Side-chain requirements for an antibody Fv directed at an HMA domain

The site on this HMA domain-containing protein, from the Microgenomates group, poses a mixed chemical problem. A helix bearing basic side chains lies beside loops in which small polar groups alternate with nonpolar ones. A binder must cover the hydrophobic surface while finding partners for the polar groups it takes out of water.

Target sequence: MTTIIKLSNLTCPACQKVTQNRIGKISGVTEVKVDLVSGKAEINAGRVINNEEVTAALQGTPYQIV

Starting Fv: VH: EVQLQQSGPELVKPGASVKMSCKASGYTFTKYDMHWVKQKPGQGLEWIGYIVTYDGIAKYNEKFKGKATLTSDKSSSTAYMELSSLASEDSAVYYCARPDGSGSFGYWGQGTLVTVSA VL: NIMMTQSPSSLAVSAGEKVTMSCKSSQSLLEEDFNINFLAWYQQKPGQSPKLLIYWGSNRESGVPDRFTGSGSGTDFTLTISSVQAEDLAVYYCHQLAPPQTFGGGTKLEIK

Backbone model:
């Protein structure tokens, strides 16, 4: 199952790595692809991943769901 | 060369609104969000929020919701901030700032002075 | 919300002296897996816009003299000026990057 969200403040390759790593730690997530140009995060998991889980995973980083 | 050129100083009466601009040049405007920062005379810095220049979506510090409105115009590479219901505590210099690759503010406008006089 | 506390609020030193100033956050700013601290330091000279000095806690911005050093991690950060110059007269601010973003109250540096 694929959940697509949009993130802000993605200005660099380090931003991509941090967001992919944090979201990838959510239980049930198998793959995360973050595109720096569009800001889209493509989240592959065995279930739907909700916005609250992503927000919690990104807490303490500059990045937000938009 | 990256430049952020802000509009000139504003002298306004309490209760009025003011809209200031931040014209960007030297980079692709839609690749970086635009942040806004308040500084009262002789005081520190307060983060207001940012506009996602690609989509036009704004995010705000809760303290400034209802006070500030952030917009942008891709065609002119310009970000705007409007302040409403002006009061003496709104007298400040307002900066636009662009993050660099670290997320830190590598580029700042020269500031727009807003003076609210009774 | 993350509170940022800077100390001292002001200090005066002679040119050539070493200066240290502190910035403390109420929560860790460290992204452990990549060893990135979401903290910046800015210099604001009288009548000027802030200028970025240090990003990610310890990385010097291009064009910033090597006398400026950022150090620390997690919740405790230090800006050090190894030999203060007259042009270093400014207020120095730390900045944490997680929304809502916050700045420290500033450290004003004066040259005797």
């Amino acid at each position: 199952m694929t959940t697509i969200i949009k993130l802000s403040n993605l200005t660099c390759p380090a931003c991509q790595k941090v967001t992919q790593n944090r979201i990838g730690k959510i239980s049930g997530v198998t793959e995360v692809k973050v595109d720096l140009v569009s800001g889209k995060a493509e989240i592959n998991a065995g279930r739907v991943i909700n916005n609250e889980e992503v927000t919690a995973a990104l807490q303490g980083t500059p990045y937000q769901i938009v | 060369e990256v430049q952020l050129q802000q509009s000139g100083p504003e002298l306004v009466k309490p209760g009025a609104s003011v809209k200031m601009s931040c014209k960007a040049s030297g980079y692709t405007f839609t690749k970086y969000d635009m942040h806004w920062v308040k500084q009262k005379p002789g005081q520190g810095l307060e983060w207001i929020g940012y506009i996602v220049t690609y989509d036009g979506i704004a995010k705000y510090n809760e303290k400034f919701k209802g006070k500030a409105t952030l917009t942008s115009d891709k065609s002119s590479s310009t970000a705007y901030m409007e302040l409403s219901s002006l009061a003496s505590e709104d007298s400040a210099v307002y900066y636009c700032a662009r993050p660099d690759g670290s997320g830190s503010f590598g580029y700042w406008g020269q500031g727009t002075l807003v003076t609210v006089s009774a | 919300n993350i509170m940022m506390t800077q100390s001292p609020s002001s200090l005066a030193v002679s040119a050539g002296e070493k200066v240290t100033m502190s910035c403390k956050s109420s929560q860790s700013l460290l992204e452990e897996d990549f060893n990135i601290n979401f903290l910046a330091w800015y210099q604001q000279k009288p009548g000027q816009s802030p200028k970025l000095l240090i990003y990610w806690g310890s990385n010097r911005e291009s064009g910033v003299p090597d006398r400026f050093t950022g150090s620390g991690s997690g919740t405790d950060f230090t800006l050090t000026i190894s030999s203060v110059q007259a042009e270093d007269l400014a207020v120095y601010y730390c900045h944490q990057l997680a929304p809502p973003q916050t700045f420290g109250g500033g450290t004003k540096l004066e040259i005797k």

None of these binders has been made or assayed, and their structures and binding effects are all computed. Binder residues carry the prefix VH or VL, target residues carry none, and numbering runs sequentially along each chain, without an antibody scheme.

In the starting model, VL meets the target's helix from A14 to K25 and its loop around P62, while VH reaches K6, the loop from S8 to T11, and Q64 to V66. Each mutant is built from and compared with the reference, the best design up to that point.

1. VL F38I sharply decreases predicted affinity. In the reference, this CDR-L1 phenylalanine rests against T61 and P62. The mutant cannot be placed on the target with confidence, so its contacts are unknown. Aromatic faces often stack well against proline, and a shorter, branched side chain plausibly fails to reproduce that fit.

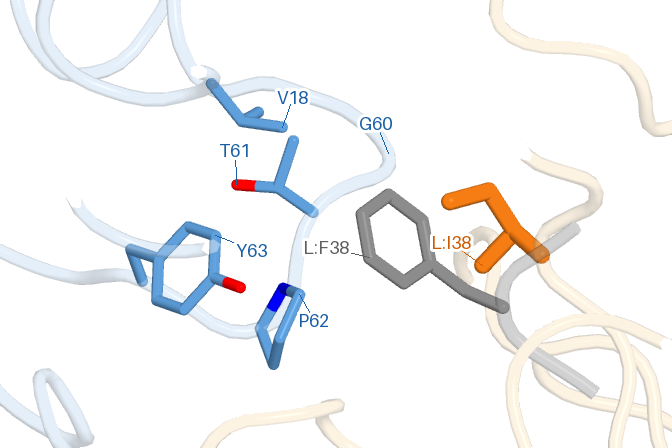
VL F38I, with the old side chain in gray, the new one in orange, and target residues V18, G60, T61, P62 and Y63 in blue. The close-ups each come from a single predicted structure, whose polar contacts are dashed; a bond that most other predictions lack is treated as absent in the text.

2. VL E31D is predicted to be harmless, but offers no advantage and is not retained. The glutamate in CDR-L1 forms a salt bridge with R22 and lies against V18. Aspartate, one methylene shorter, keeps the bridge and gives up the V18 contact, which suggests that this packing contributes little.

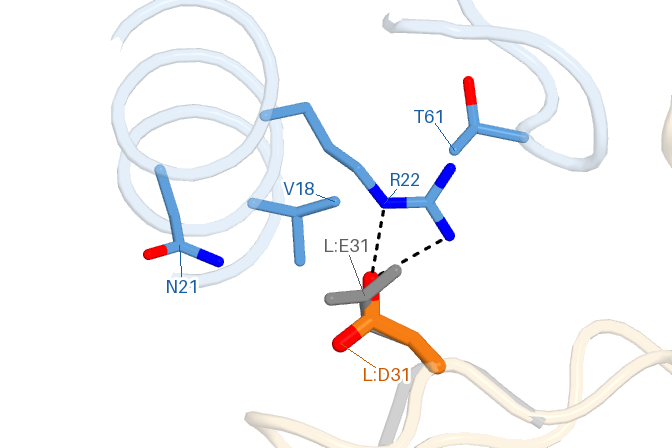
VL E31D, shown with target residues V18, N21, R22 and T61.

3. VH D33P is disfavored by the calculation. The CDR-H1 aspartate accepts a hydrogen bond from the backbone of N9, whereas proline simply sits against N9 and T11. The new packing apparently does not repay the lost bond, and proline may also constrain the loop.

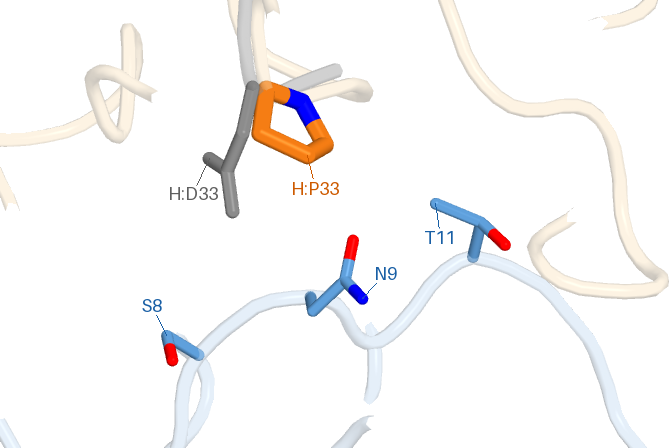
VH D33P beside target residues S8, N9 and T11.

4. With VH D55N, predicted affinity increases, and this mutant becomes the reference. The CDR-H2 aspartate forms a salt bridge with K6. Asparagine only grazes K6 and V66, but the neighboring VH Y54 now packs against K6. Exposed salt bridges often yield little once desolvation is paid for, so a tyrosine ring along the lysine may be the more useful arrangement.

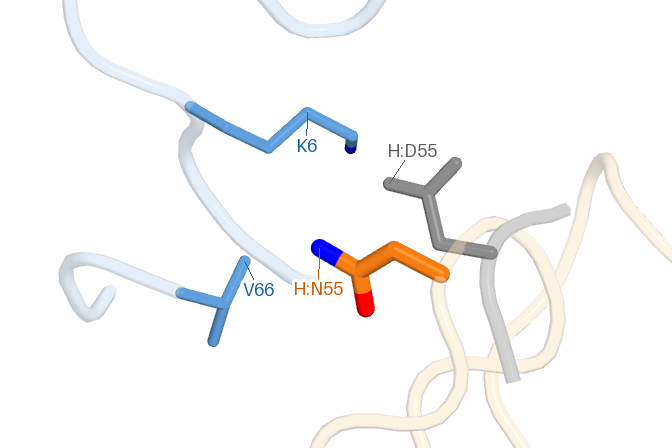
VH D55N with target residues K6 and V66.

5. VH D33N is predicted to be very harmful. The hydrogen bond to the N9 backbone gives way to bonds with S8 and Q64, and the pose shifts. The backbone of VH G101 gains bonds to T11 and Y63, and VL A98 meets T61. In CDR-H2, however, VH Y50 loses its packing against S8, VH I57 leaves V66, and VH K59 no longer bonds to the I65 backbone. Taken with the proline result, this suggests that the aspartate's bond to N9 helps position VH.

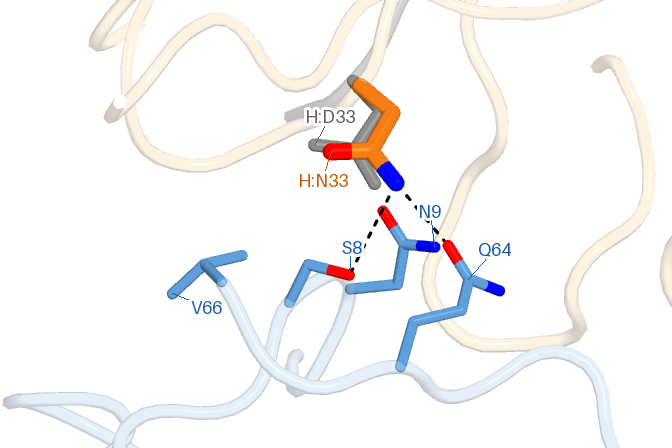
VH D33N, with the previous binder superposed on the new pose, near target residues S8, N9, Q64 and V66.

6. VH G101N leaves predicted affinity essentially unchanged, and the reference stands. The CDR-H3 glycine makes only glancing contact with T11, C12 and C15. Asparagine lies against T11 and C12 and bonds to T11 through its own backbone. The cost of ordering a polar side chain may offset these additions.

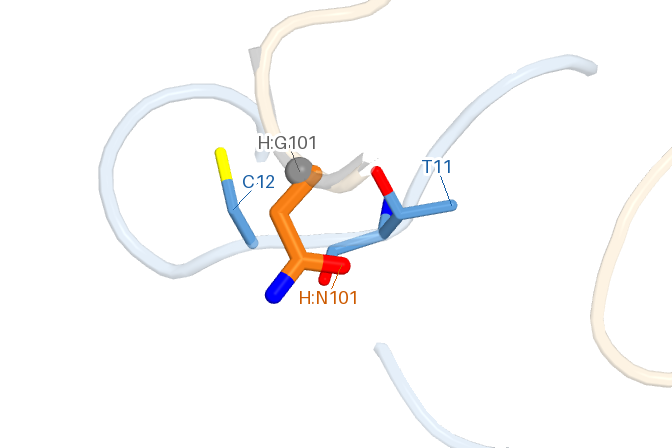
VH G101N next to target residues T11 and C12.

7. The calculation is indifferent to VH G101V, so glycine stays. In place of glycine's light contacts, valine makes a backbone hydrogen bond to T11, as asparagine does. Since two unlike residues form this bond without benefit, it seems to bring little net gain.

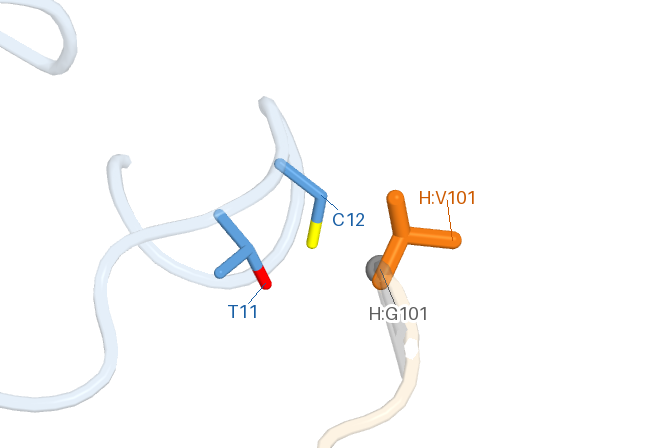
VH G101V next to target residues T11 and C12.

8. VL F38S is strongly disfavored by the calculation. Serine removes the ring that covers T61 and P62, and no reliable bound arrangement emerges. A small polar residue thus fails as the hydrophobic isoleucine does, pointing to a need for the ring's size and shape.

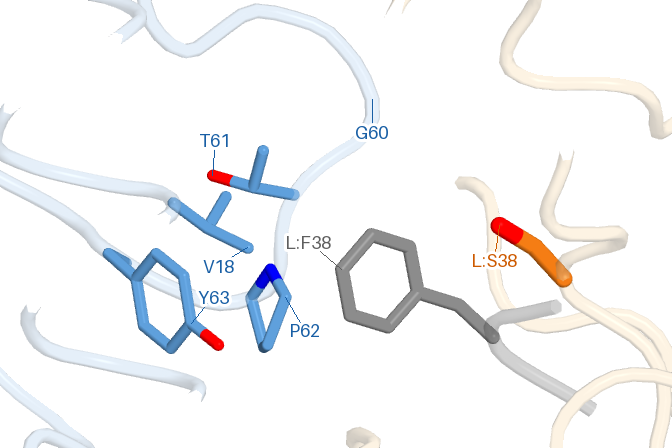
VL F38S among target residues V18, G60, T61, P62 and Y63.

9. VH G103T is predicted to be helpful and is carried forward alongside VH D55N. Glycine at this CDR-H3 position has no persistent contact with the target, while threonine reaches P62 and Y63. Its compact branched side chain probably fills unused space, extending the coverage of a loop that VL already touches.

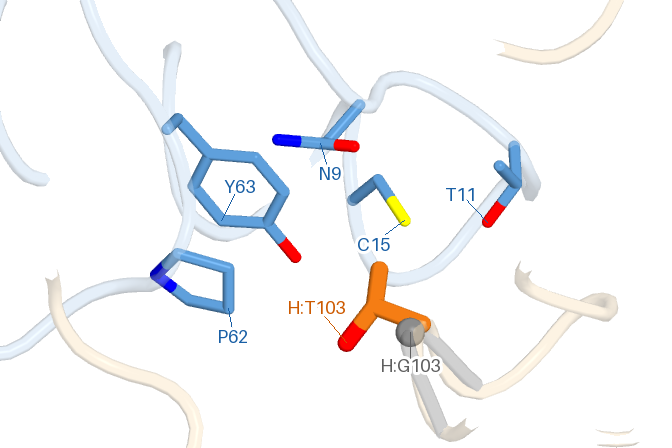
VH G103T with target residues N9, T11, C15, P62 and Y63.

10. VL F34Y is neutral in the prediction and is not adopted. Both rings lie along the helix at K17, V18 and N21, and tyrosine adds a hydrogen bond to the K17 backbone. That bond may merely replace one with water, leaving the shared aromatic packing as the main contribution.

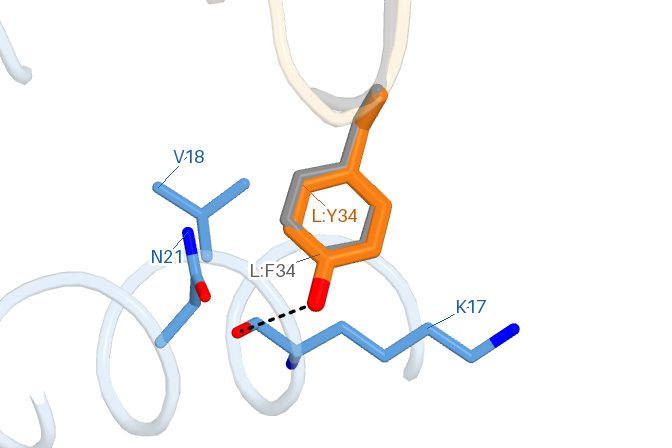
VL F34Y against target residues K17, V18 and N21.

11. The calculation favors VH D100G, which joins the reference. The CDR-H3 aspartate bonds to T11 through its backbone, whereas glycine scarcely reaches that residue. The contacts do not explain the gain. Removing a charge with no partner on the target, or freeing the loop's backbone, are possible reasons.

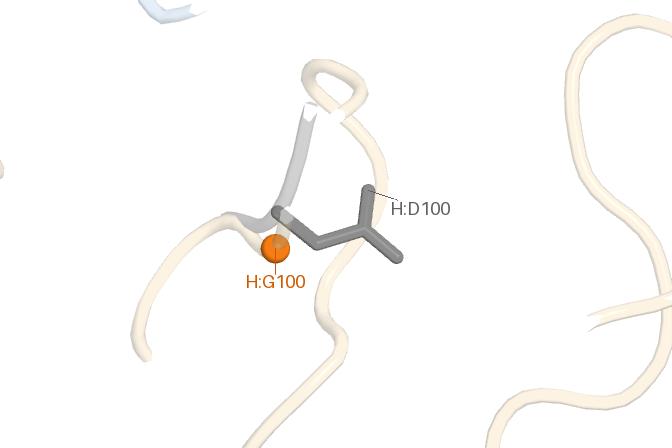
VH D100G, with no target residue near enough to be drawn.

12. VH G101T makes no appreciable difference to predicted affinity and is set aside. Threonine, like the glycine it replaces, only brushes T11 and C12. Along with asparagine and valine, it suggests a tolerant position at the margin of the interface.

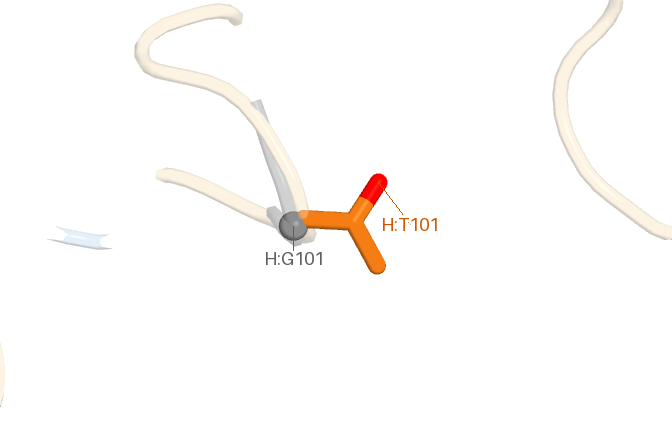
VH G101T, with no target residue within drawing range.

13. Predicted affinity decreases with VH Y50D. The CDR-H2 tyrosine both packs against and hydrogen-bonds to S8 and Q64, while aspartate holds no lasting target contact. The losses spread: VH D33 and VH H35 give up their bonds to N9, and VH K59 its packing against V66. The tyrosine's reach and bulk therefore appear to support the surrounding polar network.

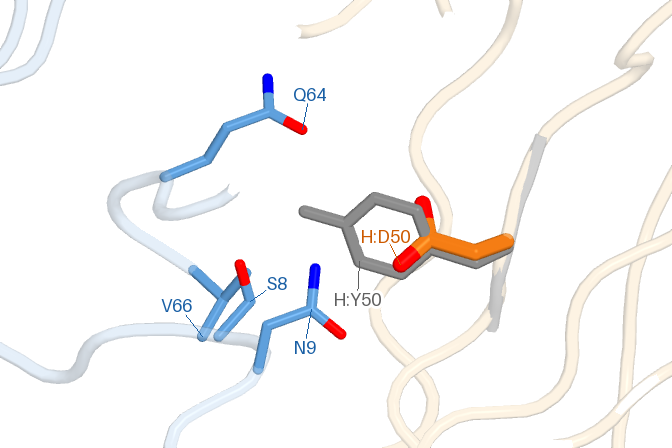
VH Y50D, shown with target residues S8, N9, Q64 and V66.

14. VL F38L causes a large decrease in predicted affinity. Leucine keeps the contact with T61 but loses P62, and new packing of VH K59 against Q64 and VL D33 against N21 does not compensate. With isoleucine and serine also strongly disfavored, the likeliest reading is that this position needs a flat ring against the proline.

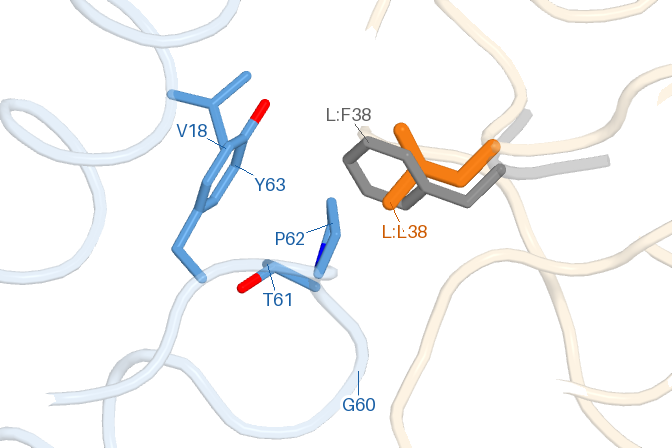
VL F38L among target residues V18, G60, T61, P62 and Y63.

15. VH V52W is predicted to be severely harmful, so valine is kept. Either side chain at this CDR-H2 position contacts V66. With tryptophan, however, VH H35 loses its bond to N9, VH Y54 leaves K6, and VH K59 leaves V66. The large indole probably pushes neighboring residues away from their partners.

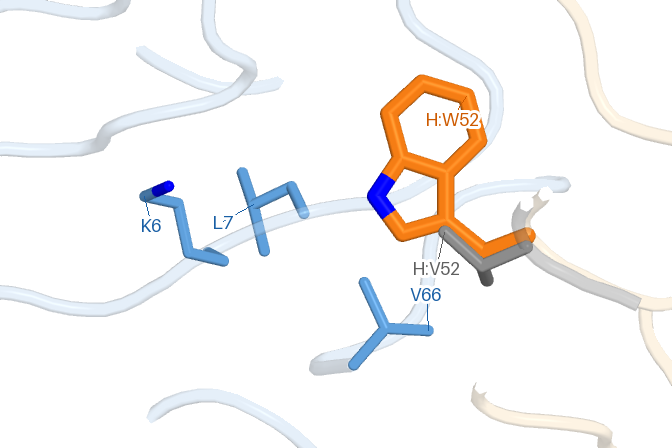
VH V52W beside target residues K6, L7 and V66.

The best design overall carries VH D55N, VH D100G and VH G103T, with VL unchanged. The calculation favors it strongly over the starting Fv, and its interface is modelled with confidence.

Final Fv: VH: EVQLQQSGPELVKPGASVKMSCKASGYTFTKYDMHWVKQKPGQGLEWIGYIVTYNGIAKYNEKFKGKATLTSDKSSSTAYMELSSLASEDSAVYYCARPGGSTSFGYWGQGTLVTVSA VL: NIMMTQSPSSLAVSAGEKVTMSCKSSQSLLEEDFNINFLAWYQQKPGQSPKLLIYWGSNRESGVPDRFTGSGSGTDFTLTISSVQAEDLAVYYCHQLAPPQTFGGGTKLEIK

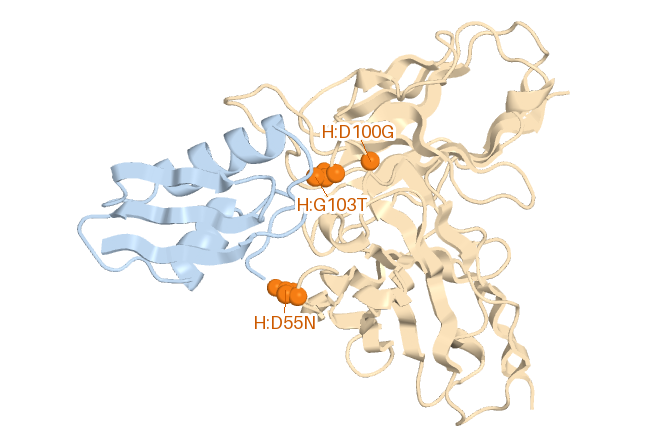
The final complex, with the target in pale blue, the binder in pale orange, and the side chains that differ from the start as orange spheres.

For this target, the predictions favor close coverage of the P62 loop, with phenylalanine at VL 38 and a compact threonine at VH 103. Around S8, N9 and Q64 they favor a precise polar network, built on aspartate at VH 33 and tyrosine at VH 50, with a modest valine at VH 52 against V66. Along the helix, either acid at VL 31 pairs with R22, and phenylalanine or tyrosine serves at VL 34. Asparagine at VH 55 and glycine at VH 100 are preferred to aspartate, while VH 101 accepts several residues without gain.

The predictions argue against aliphatic or small polar replacements at VL 38, great bulk at VH 52, and substitutions that break the hydrogen bonds to N9. They give little reason to pursue an extra hydrogen bond or preserve a salt bridge for its own sake, without considering what happens to the neighboring contacts.